Designing a minibinder against a MoaD/ThiS family protein

The target is a MoaD/ThiS family protein from Dehalococcoidia.

Target sequence: MKAVNNSISGVEEAVAKYTVEMFGLTSVVSGKRKAEMELGENVKLTDIVHGLKKVAPSLAGEVIHRDTDYLMEGFAFNINGRFYSDDRNLVLKESDRIILLAMATIG

Starting binder: SREEQARFLRVLAQNMAERFKDFPSPELEEVLREAEAFVNDKDATEEEFARINDKIFDVFYKILEEVKRRQ

The two are predicted to dock like this:
């Protein structure tokens, strides 16, 4: 029997740290200024949302839908100065500045 | 783009102003003026955007901590 079969090709570390900064209501709900997560390749905005429910679970039901990887109405990401709320095809990179905020005063 | 950056700073400034409307401070007033100046300056740079963005966050968390301690 062969001992190990995980070396067919060179193995590279594919995990990178992503940081989501929070502002206003979202920081109050989460109790955090930043949420950090380790993600693999082809990180999409929905992967960030999914990770946020793990590292900042108080966001679920308040900022993020409990049963989906989408933000609740009235919230958005701002990534490198541009707003995104529902761009499933947006691919992110570790250097992106990702900010989660309420689009208007919600209370 | 500068238009997108201006929209973002306006959203941040509006959120700060409303949240801290009962807790005025010179730092809050200064950063709100800087954000408005950026919004009104068609020649404002990406470096200025980044500086004001960072300052908004710094001031926001500073006041938030002060408000928590007074309440």
């Amino acid at each position: 029997m062969k001992a190990v079969n995980n070396s067919i090709s060179g193995v590279e570390e594919a995990v990178a740290k992503y940081t989501v900064e929070m502002f206003g209501l979202t920081s109050v709900v989460s109790g955090k200024r930043k949420a950090e997560m380790e993600l693999g390749e082809n990180v999409k905005l929905t992967d960030i949302v999914h990770g946020l429910k793990k590292v900042a679970p108080s966001l679920a039901g308040e900022v993020i839908h409990r049963d989906t990887d989408y933000l609740m109405e009235g919230f958005a990401f701002n990534i490198n100065g541009r707003f995104y709320s529902d761009d499933r095809n947006l691919v992110l990179k570790e250097s992106d500045r990702i900010i989660l905020l309420a689009m208007a005063t919600i209370g | 783009s500068r238009e997108e950056q201006a929209r973002f700073l306006r959203v941040l400034a509006q959120n700060m102003a409303e949240r801290f409307k009962d807790f005025p401070s010179p730092e809050l007033e200064e950063v709100l003026r800087e954000a408005e100046a950026f919004v009104n300056d068609k020649d404002a740079t990406e470096e200025e955007f980044a500086r004001i963005n960072d300052k908004i966050f710094d001031v926001f968390y500073k006041i938030l901590e002060e408000v928590k301690r007074r309440q």

All structures and binding effects described here are computed predictions, not measurements.

1. The first mutant makes p.Leu12Met and p.Asn15Gln in binder helix 1. Leu12 rests against target Phe23, while Asn15 only grazes target Phe23, Ala102, Ala104 and Thr105. The mutant is predicted to bind more strongly than the starting design and becomes the running best. Met12 keeps the Phe23 contact, Gln15 hydrogen-bonds to the Ala102 backbone, and binder Tyr61 gains a hydrogen bond to target Ser27. Glutamine's extra methylene may supply the needed reach, though neither mutation is tested alone.

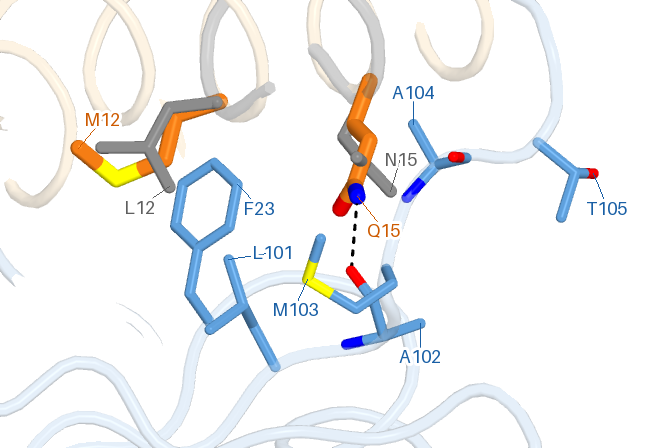
Mutations p.Asn15Gln and p.Leu12Met, with old side chains gray, new ones orange, and target residues, including Phe23 and Ala102, blue. These views use one predicted model apiece and draw its polar contacts as dashes; the text follows the consensus of the predictions, so the two can differ.

2. Mutations p.Glu18Asp in helix 1 and p.Glu65Leu in helix 3 replace residues without lasting target contacts. The predicted outcome is a large loss of affinity, and both are dropped. Neither new residue engages the target, and binder Val11 loses its contact with target Phe83. The contacts hardly explain so large an effect.

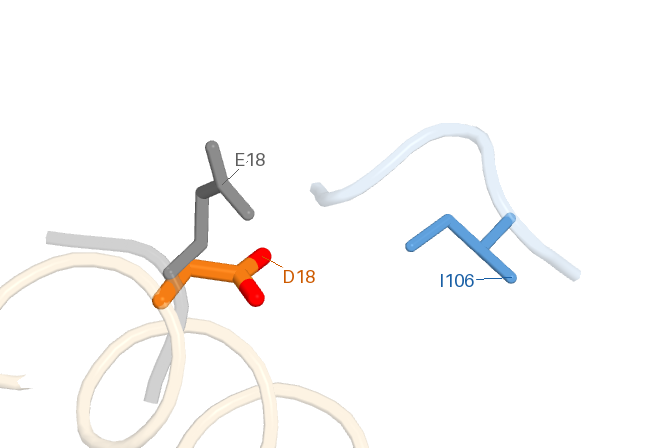
Mutation p.Glu18Asp, shown with target Ile106.

3. Next come p.Arg19Glu and p.Phe57Asn. Binder Arg19 brushes target Gly24, Leu25 and Val28, while Phe57 in helix 3 lies against target strand residues Glu21, Phe23 and Ile99. According to the prediction, this mutant binds far worse than the running best, which stands. It has no reliable placement on the target. A small polar amide probably cannot replace the ring's broad nonpolar surface, although the charge reversal may also contribute.

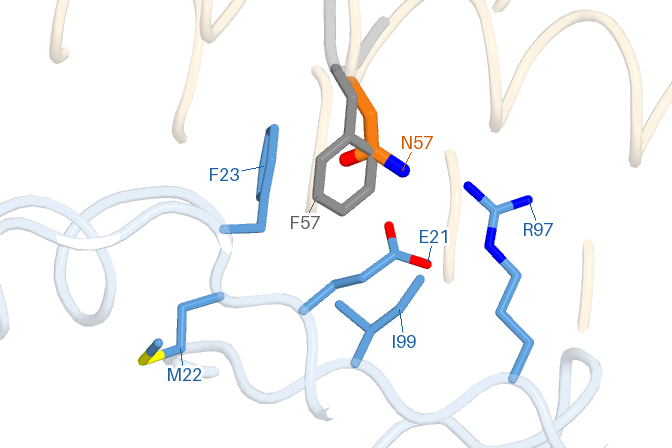
Mutation p.Phe57Asn, with target Glu21, Phe23 and Ile99.

4. In helix 1, p.Phe8Leu is paired with p.Gln14Leu. Phe8 touches target Asn78, Phe83, Ile99 and Leu101; Gln14 has no regular partner on the target. The pair makes predicted binding stronger and is carried forward. Leu8 retains only Asn78 and Phe83, Leu14 stays off the interface, and binder Val11 loses target Phe83. These reduced contacts do not explain the gain, though leucine's strong preference for helices may help.

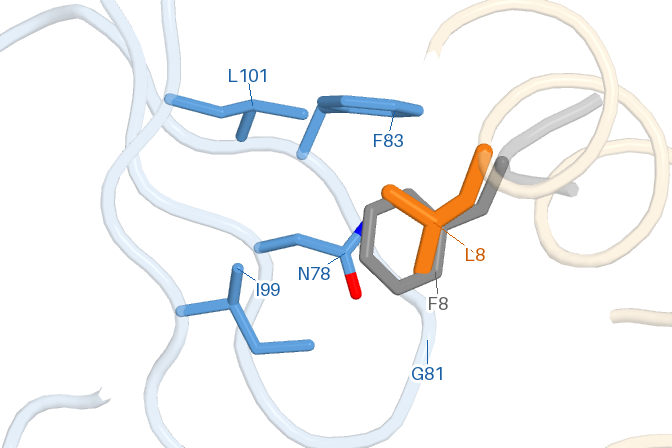
Mutation p.Phe8Leu, with target Asn78, Phe83, Ile99 and Leu101.

5. Mutations p.Leu8Glu and p.Met12Asp alter the residue touching target Asn78 and Phe83 and one touching target Phe23, respectively. Built from the running best, this mutant is modelled as much the weaker binder and is set aside. Its bound arrangement is uncertain. Carboxylates are costly to strip of water, and the target's aromatic rings probably offer little compensation.

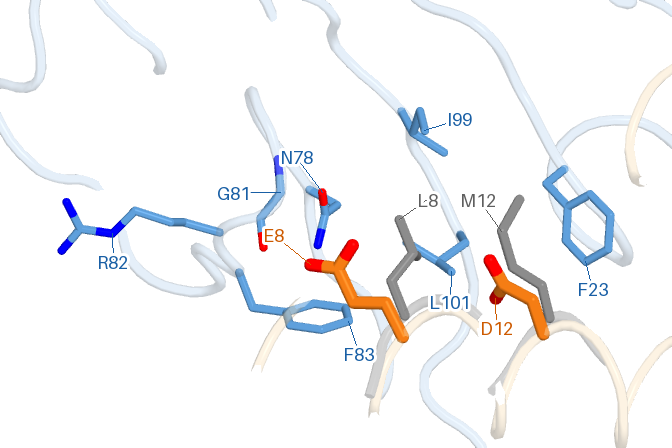
Mutations p.Leu8Glu and p.Met12Asp, overlaid on the earlier design's pose, with target Phe23, Asn78 and Phe83.

6. Helix 3 receives p.Phe57Lys and p.Tyr61Asp. Phe57 covers target Glu21, Phe23 and Ile99. Tyr61 leans on target Ser27 and Arg33 and hydrogen-bonds to the target backbone at Met22 and Arg33. The computed outcome is a large loss of affinity, so the running best stays. No dependable complex emerges. Lysine plausibly suits the nonpolar Phe23 and Ile99 surface poorly, but this pair cannot separate the two effects.

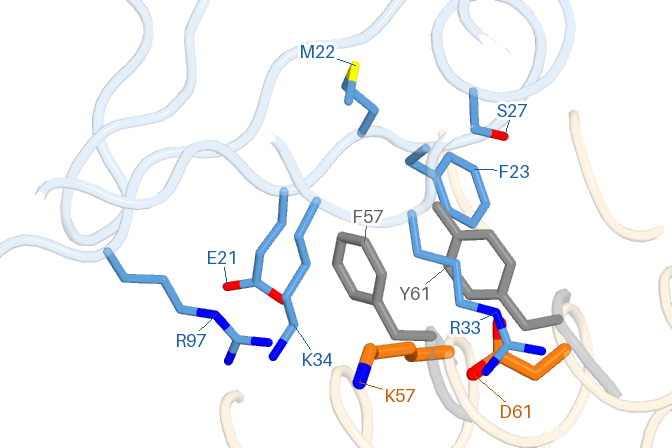
Mutations p.Phe57Lys and p.Tyr61Asp, overlaid on the earlier design's pose, with target Glu21, Phe23 and Arg33.

7. Here p.Leu14Ala accompanies p.Arg19Glu. Binder Leu14 makes no sustained target contact, and Arg19 skims target Gly24, Leu25 and Val28. The prediction has this mutant binding worse than the running best, and it is not kept. Neither new residue holds a contact with the target. Losing arginine's light touch or its positive charge may matter, but the contacts offer little explanation.

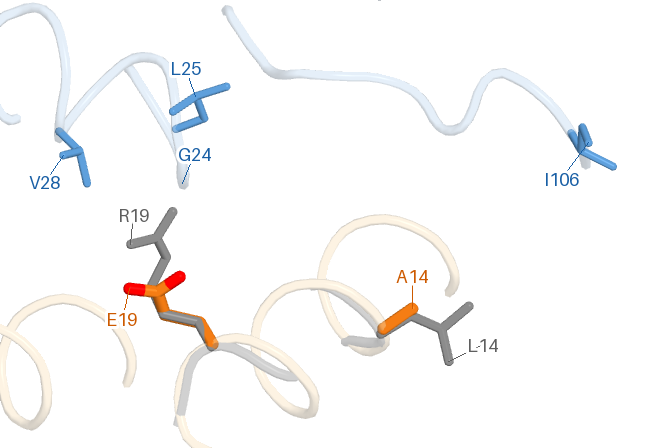
Mutations p.Arg19Glu and p.Leu14Ala, with target Gly24, Leu25, Val28 and Ile106.

8. Mutation p.Leu8Ile changes the side chain against target Asn78 and Phe83, and p.Met12Tyr changes one against target Phe23. Together they make predicted binding much weaker and are discarded. The mutant cannot be positioned with confidence. Isoleucine branches close to the backbone and tyrosine is bulkier and stiffer than methionine, so either could spoil the fit.

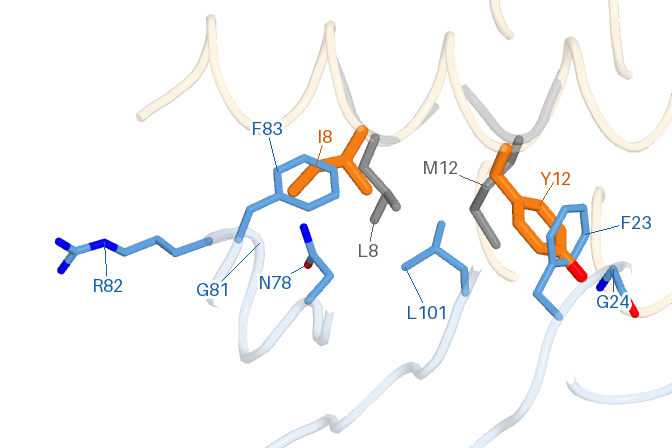
Mutations p.Leu8Ile and p.Met12Tyr, overlaid on the earlier design's pose, with target Phe23, Asn78 and Phe83.

9. This mutant carries p.Glu4Lys and p.Gln15Thr in helix 1. Glu4 lies along target Arg82 and forms a salt bridge with it; Gln15 hydrogen-bonds to the backbone of target Ala102. The mutant is expected to be a far weaker binder, leaving the running best in place. Lys4 still touches Arg82, now bringing like charges together, and Thr15 meets target Phe23 without the backbone bond. Repulsion and shortened reach are both plausible causes.

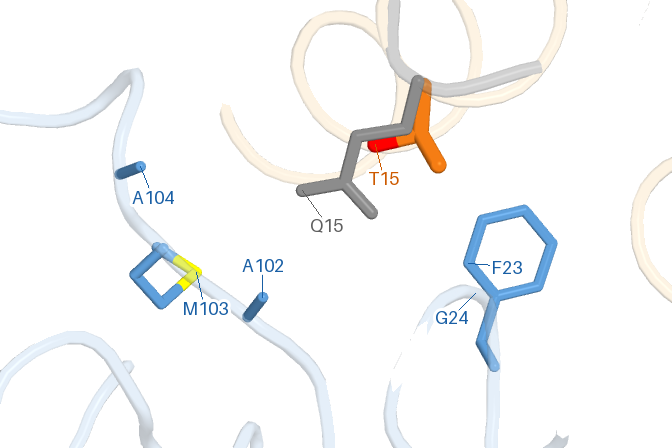
Mutation p.Gln15Thr, with target Phe23 and Ala102.

10. Mutation p.Asp43Gly alters a binder loop residue with no stable target contact, while p.Phe57Glu replaces the ring on target Glu21, Phe23 and Ile99. The predicted outcome is a steep loss of affinity, and neither is retained. The binding geometry is unresolved. Glutamate would put negative charge on a nonpolar patch beside target Glu21, a likely penalty, though added loop flexibility cannot be excluded.

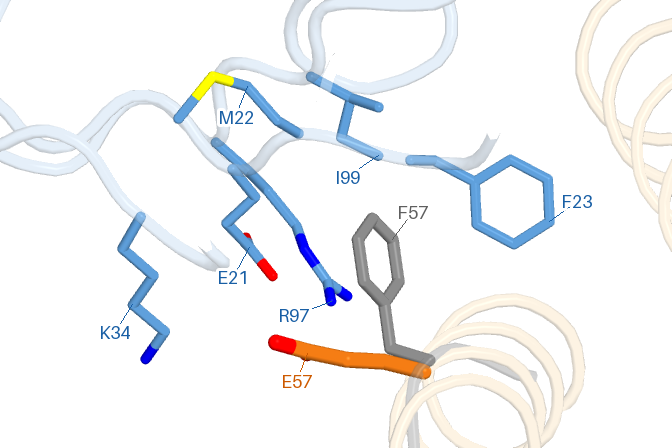
Mutation p.Phe57Glu, overlaid on the earlier design's pose, with target Glu21, Phe23 and Ile99.

11. In helix 3, p.Asn53Ile joins p.Tyr61Asp. Asn53 scarcely reaches target Arg97 and Ile99; Tyr61 contacts target Ser27 and Arg33 and bonds to the target backbone at Met22 and Arg33. According to the prediction, the mutant binds far better, and it becomes the running best. Ile53 rests against Arg97, and Asp61 forms a salt bridge with Arg33. Binder Phe57 adds contacts with Met22 and Arg33, although binder Asp54 now lies near the like charge of target Glu21. Closer packing and charge pairing may both contribute. Because Asp61 is accommodated here, Lys57 looks the likelier problem in mutant 6.

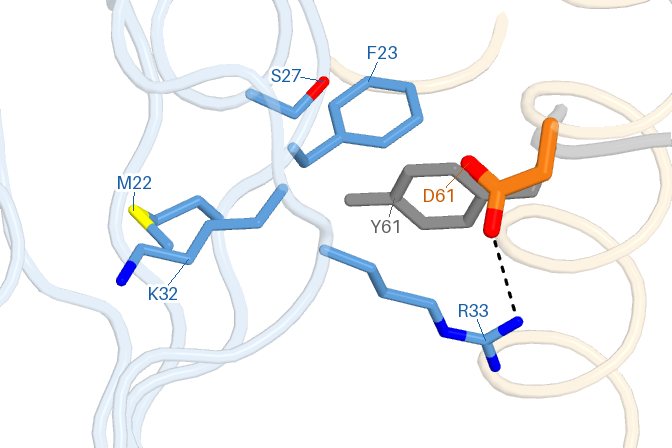
Mutation p.Tyr61Asp, with target Met22, Ser27 and Arg33.

12. The next pair is p.Met12Ala and p.Asp54Ser. Binder Met12 touches target Phe23, and Asp54 forms a salt bridge with target Arg97 while lying near target Glu21. The mutations make computed binding far weaker and are dropped. Ala12 still touches Phe23, and Ser54 hydrogen-bonds to Arg97. However, binder Met16 and Ile56 lose Phe23, and binder Ile53 loses Arg97. Looser packing and the missing salt bridge probably outweigh new contacts from binder Glu4, Val11 and Gln15 to target Phe83, Leu101 and Phe23, respectively.

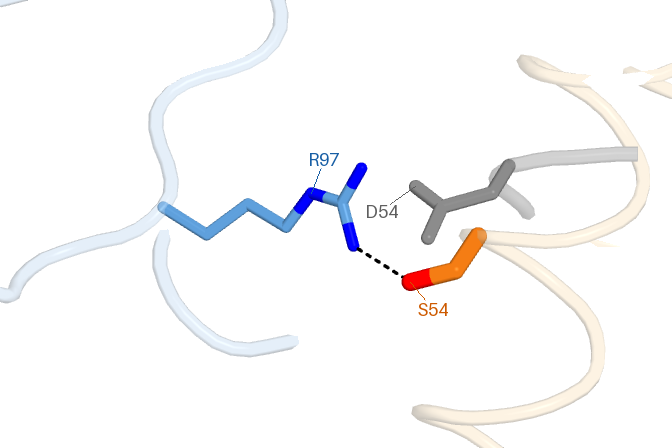
Mutation p.Asp54Ser, with target Arg97.

13. Mutations p.Leu8His and p.Phe60Met involve helices 1 and 3. Leu8 meets target Asn78 and Phe83, and Phe60 covers target Phe23 and Gly24. This mutant is predicted to be a much weaker binder than the running best, which is retained. No trustworthy bound structure results. Histidine may be too polar for its site, and methionine may miss the packing of a flat ring.

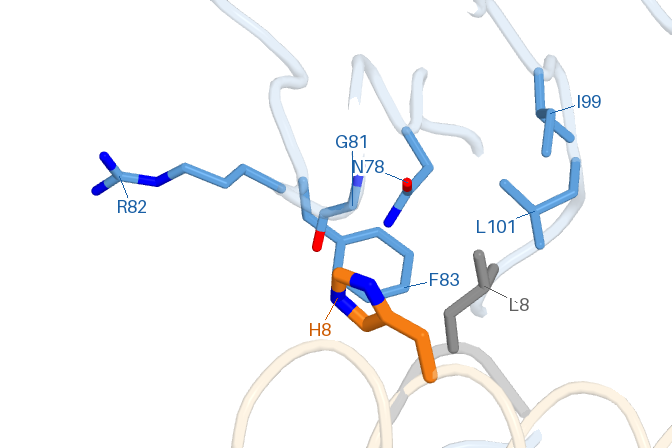
Mutation p.Leu8His, overlaid on the earlier design's pose, with target Asn78 and Phe83.

14. Here p.Arg7Tyr is combined with p.Asp58Thr. Arg7 in helix 1 lies against target Phe83, and Asp58 in helix 3 forms a salt bridge with target Arg33. The modelled outcome is a loss of affinity, so neither is kept. Tyr7 holds Phe83 and adds target Met103, but Thr58 only grazes Arg33. The added packing seems not to repay the lost charge pair.

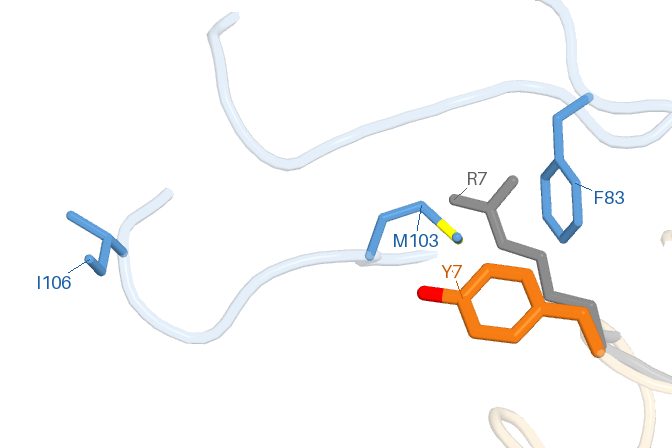
Mutation p.Arg7Tyr, with target Phe83 and Met103.

15. This mutant has p.Met12Val and p.Phe57Met. Binder Met12 contacts target Phe23, while Phe57 spans target Glu21, Met22, Phe23, Arg33 and Ile99. By the prediction, it binds far worse than the running best and is set aside. Val12 keeps Phe23, which binder Gln15 now also touches, but Met57 lacks the Met22 and Arg33 contacts. Both replacements are nonpolar, suggesting that size and shape matter at one or both sites.

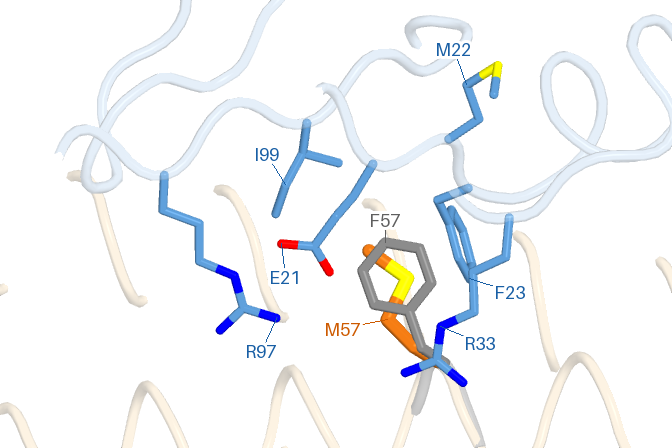
Mutation p.Phe57Met, with target Met22, Phe23, Arg33 and Ile99.

16. Helix 3 takes p.Asp54Glu and p.Phe60Ile. Asp54 pairs with target Arg97 near target Glu21, and Phe60 sits on target Phe23 and Gly24. The mutations weaken predicted binding and are not carried forward. Glu54 hardly reaches Arg97, Ile60 keeps only Phe23, and binder Phe57 loses target Met22. Binder Glu4 and Leu8 gain contacts with target Phe83 and Leu101, respectively, apparently without making up the difference. A salt bridge seems to depend on side-chain length as well as charge.

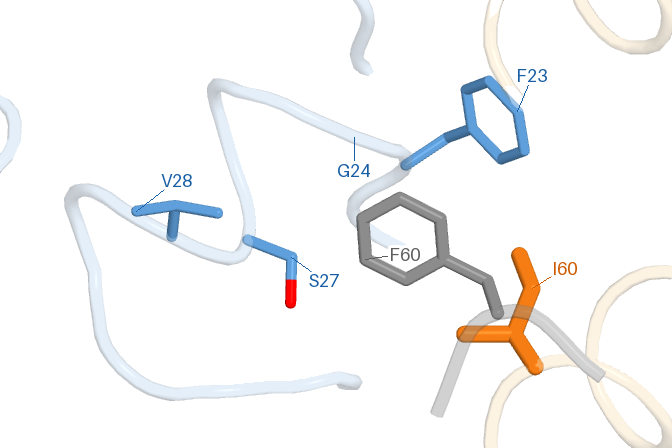
Mutation p.Phe60Ile, with target Phe23 and Gly24.

17. Mutation p.Glu4Leu replaces the salt-bridge partner of target Arg82, and p.Leu8Arg replaces the residue against target Asn78 and Phe83. The predicted outcome is a large loss of affinity, and the running best stands. Where this mutant would sit is unclear. Leucine cannot form the salt bridge, and arginine probably brings unfavorable charge to a largely nonpolar site near Arg82.

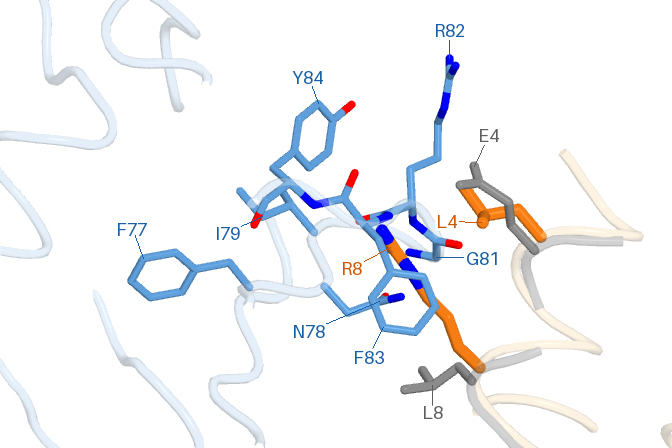
Mutations p.Leu8Arg and p.Glu4Leu, overlaid on the earlier design's pose, with target Asn78, Arg82 and Phe83.

The overall best is mutant 11, which carries p.Phe8Leu, p.Leu12Met, p.Gln14Leu, p.Asn15Gln, p.Asn53Ile and p.Tyr61Asp. It is predicted to bind far better than the starting design, with a confidently modelled interface.

Final binder: SREEQARLLRVMALQMAERFKDFPSPELEEVLREAEAFVNDKDATEEEFARIIDKIFDVFDKILEEVKRRQ

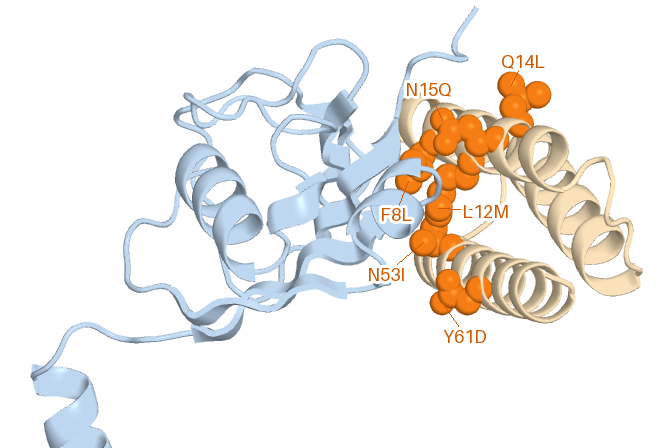
The final complex, with the target pale blue, the binder pale orange, and side chains that differ from the start as orange spheres.

For this target, the predictions favor a nonpolar center around target Phe23, supplied by binder Met12, Met16, Ile56 and the aromatic rings of Phe57 and Phe60. Alongside it, they favor leucine at binder position 8 against target Asn78 and Phe83, isoleucine at 53 against target Arg97, and glutamine at 15 to reach the backbone of target Ala102. They also favor acids facing the target's arginines: binder Glu4 for Arg82, Asp54 for Arg97, and Asp58 and Asp61 for Arg33.

The predictions argue against charged or polar residues at binder positions 8, 12 and 57, a much smaller or bulkier residue at 12, replacing the ring at 57 or 60, and breaking the salt bridges. Since every mutant changes two residues, each single-position preference remains an inference.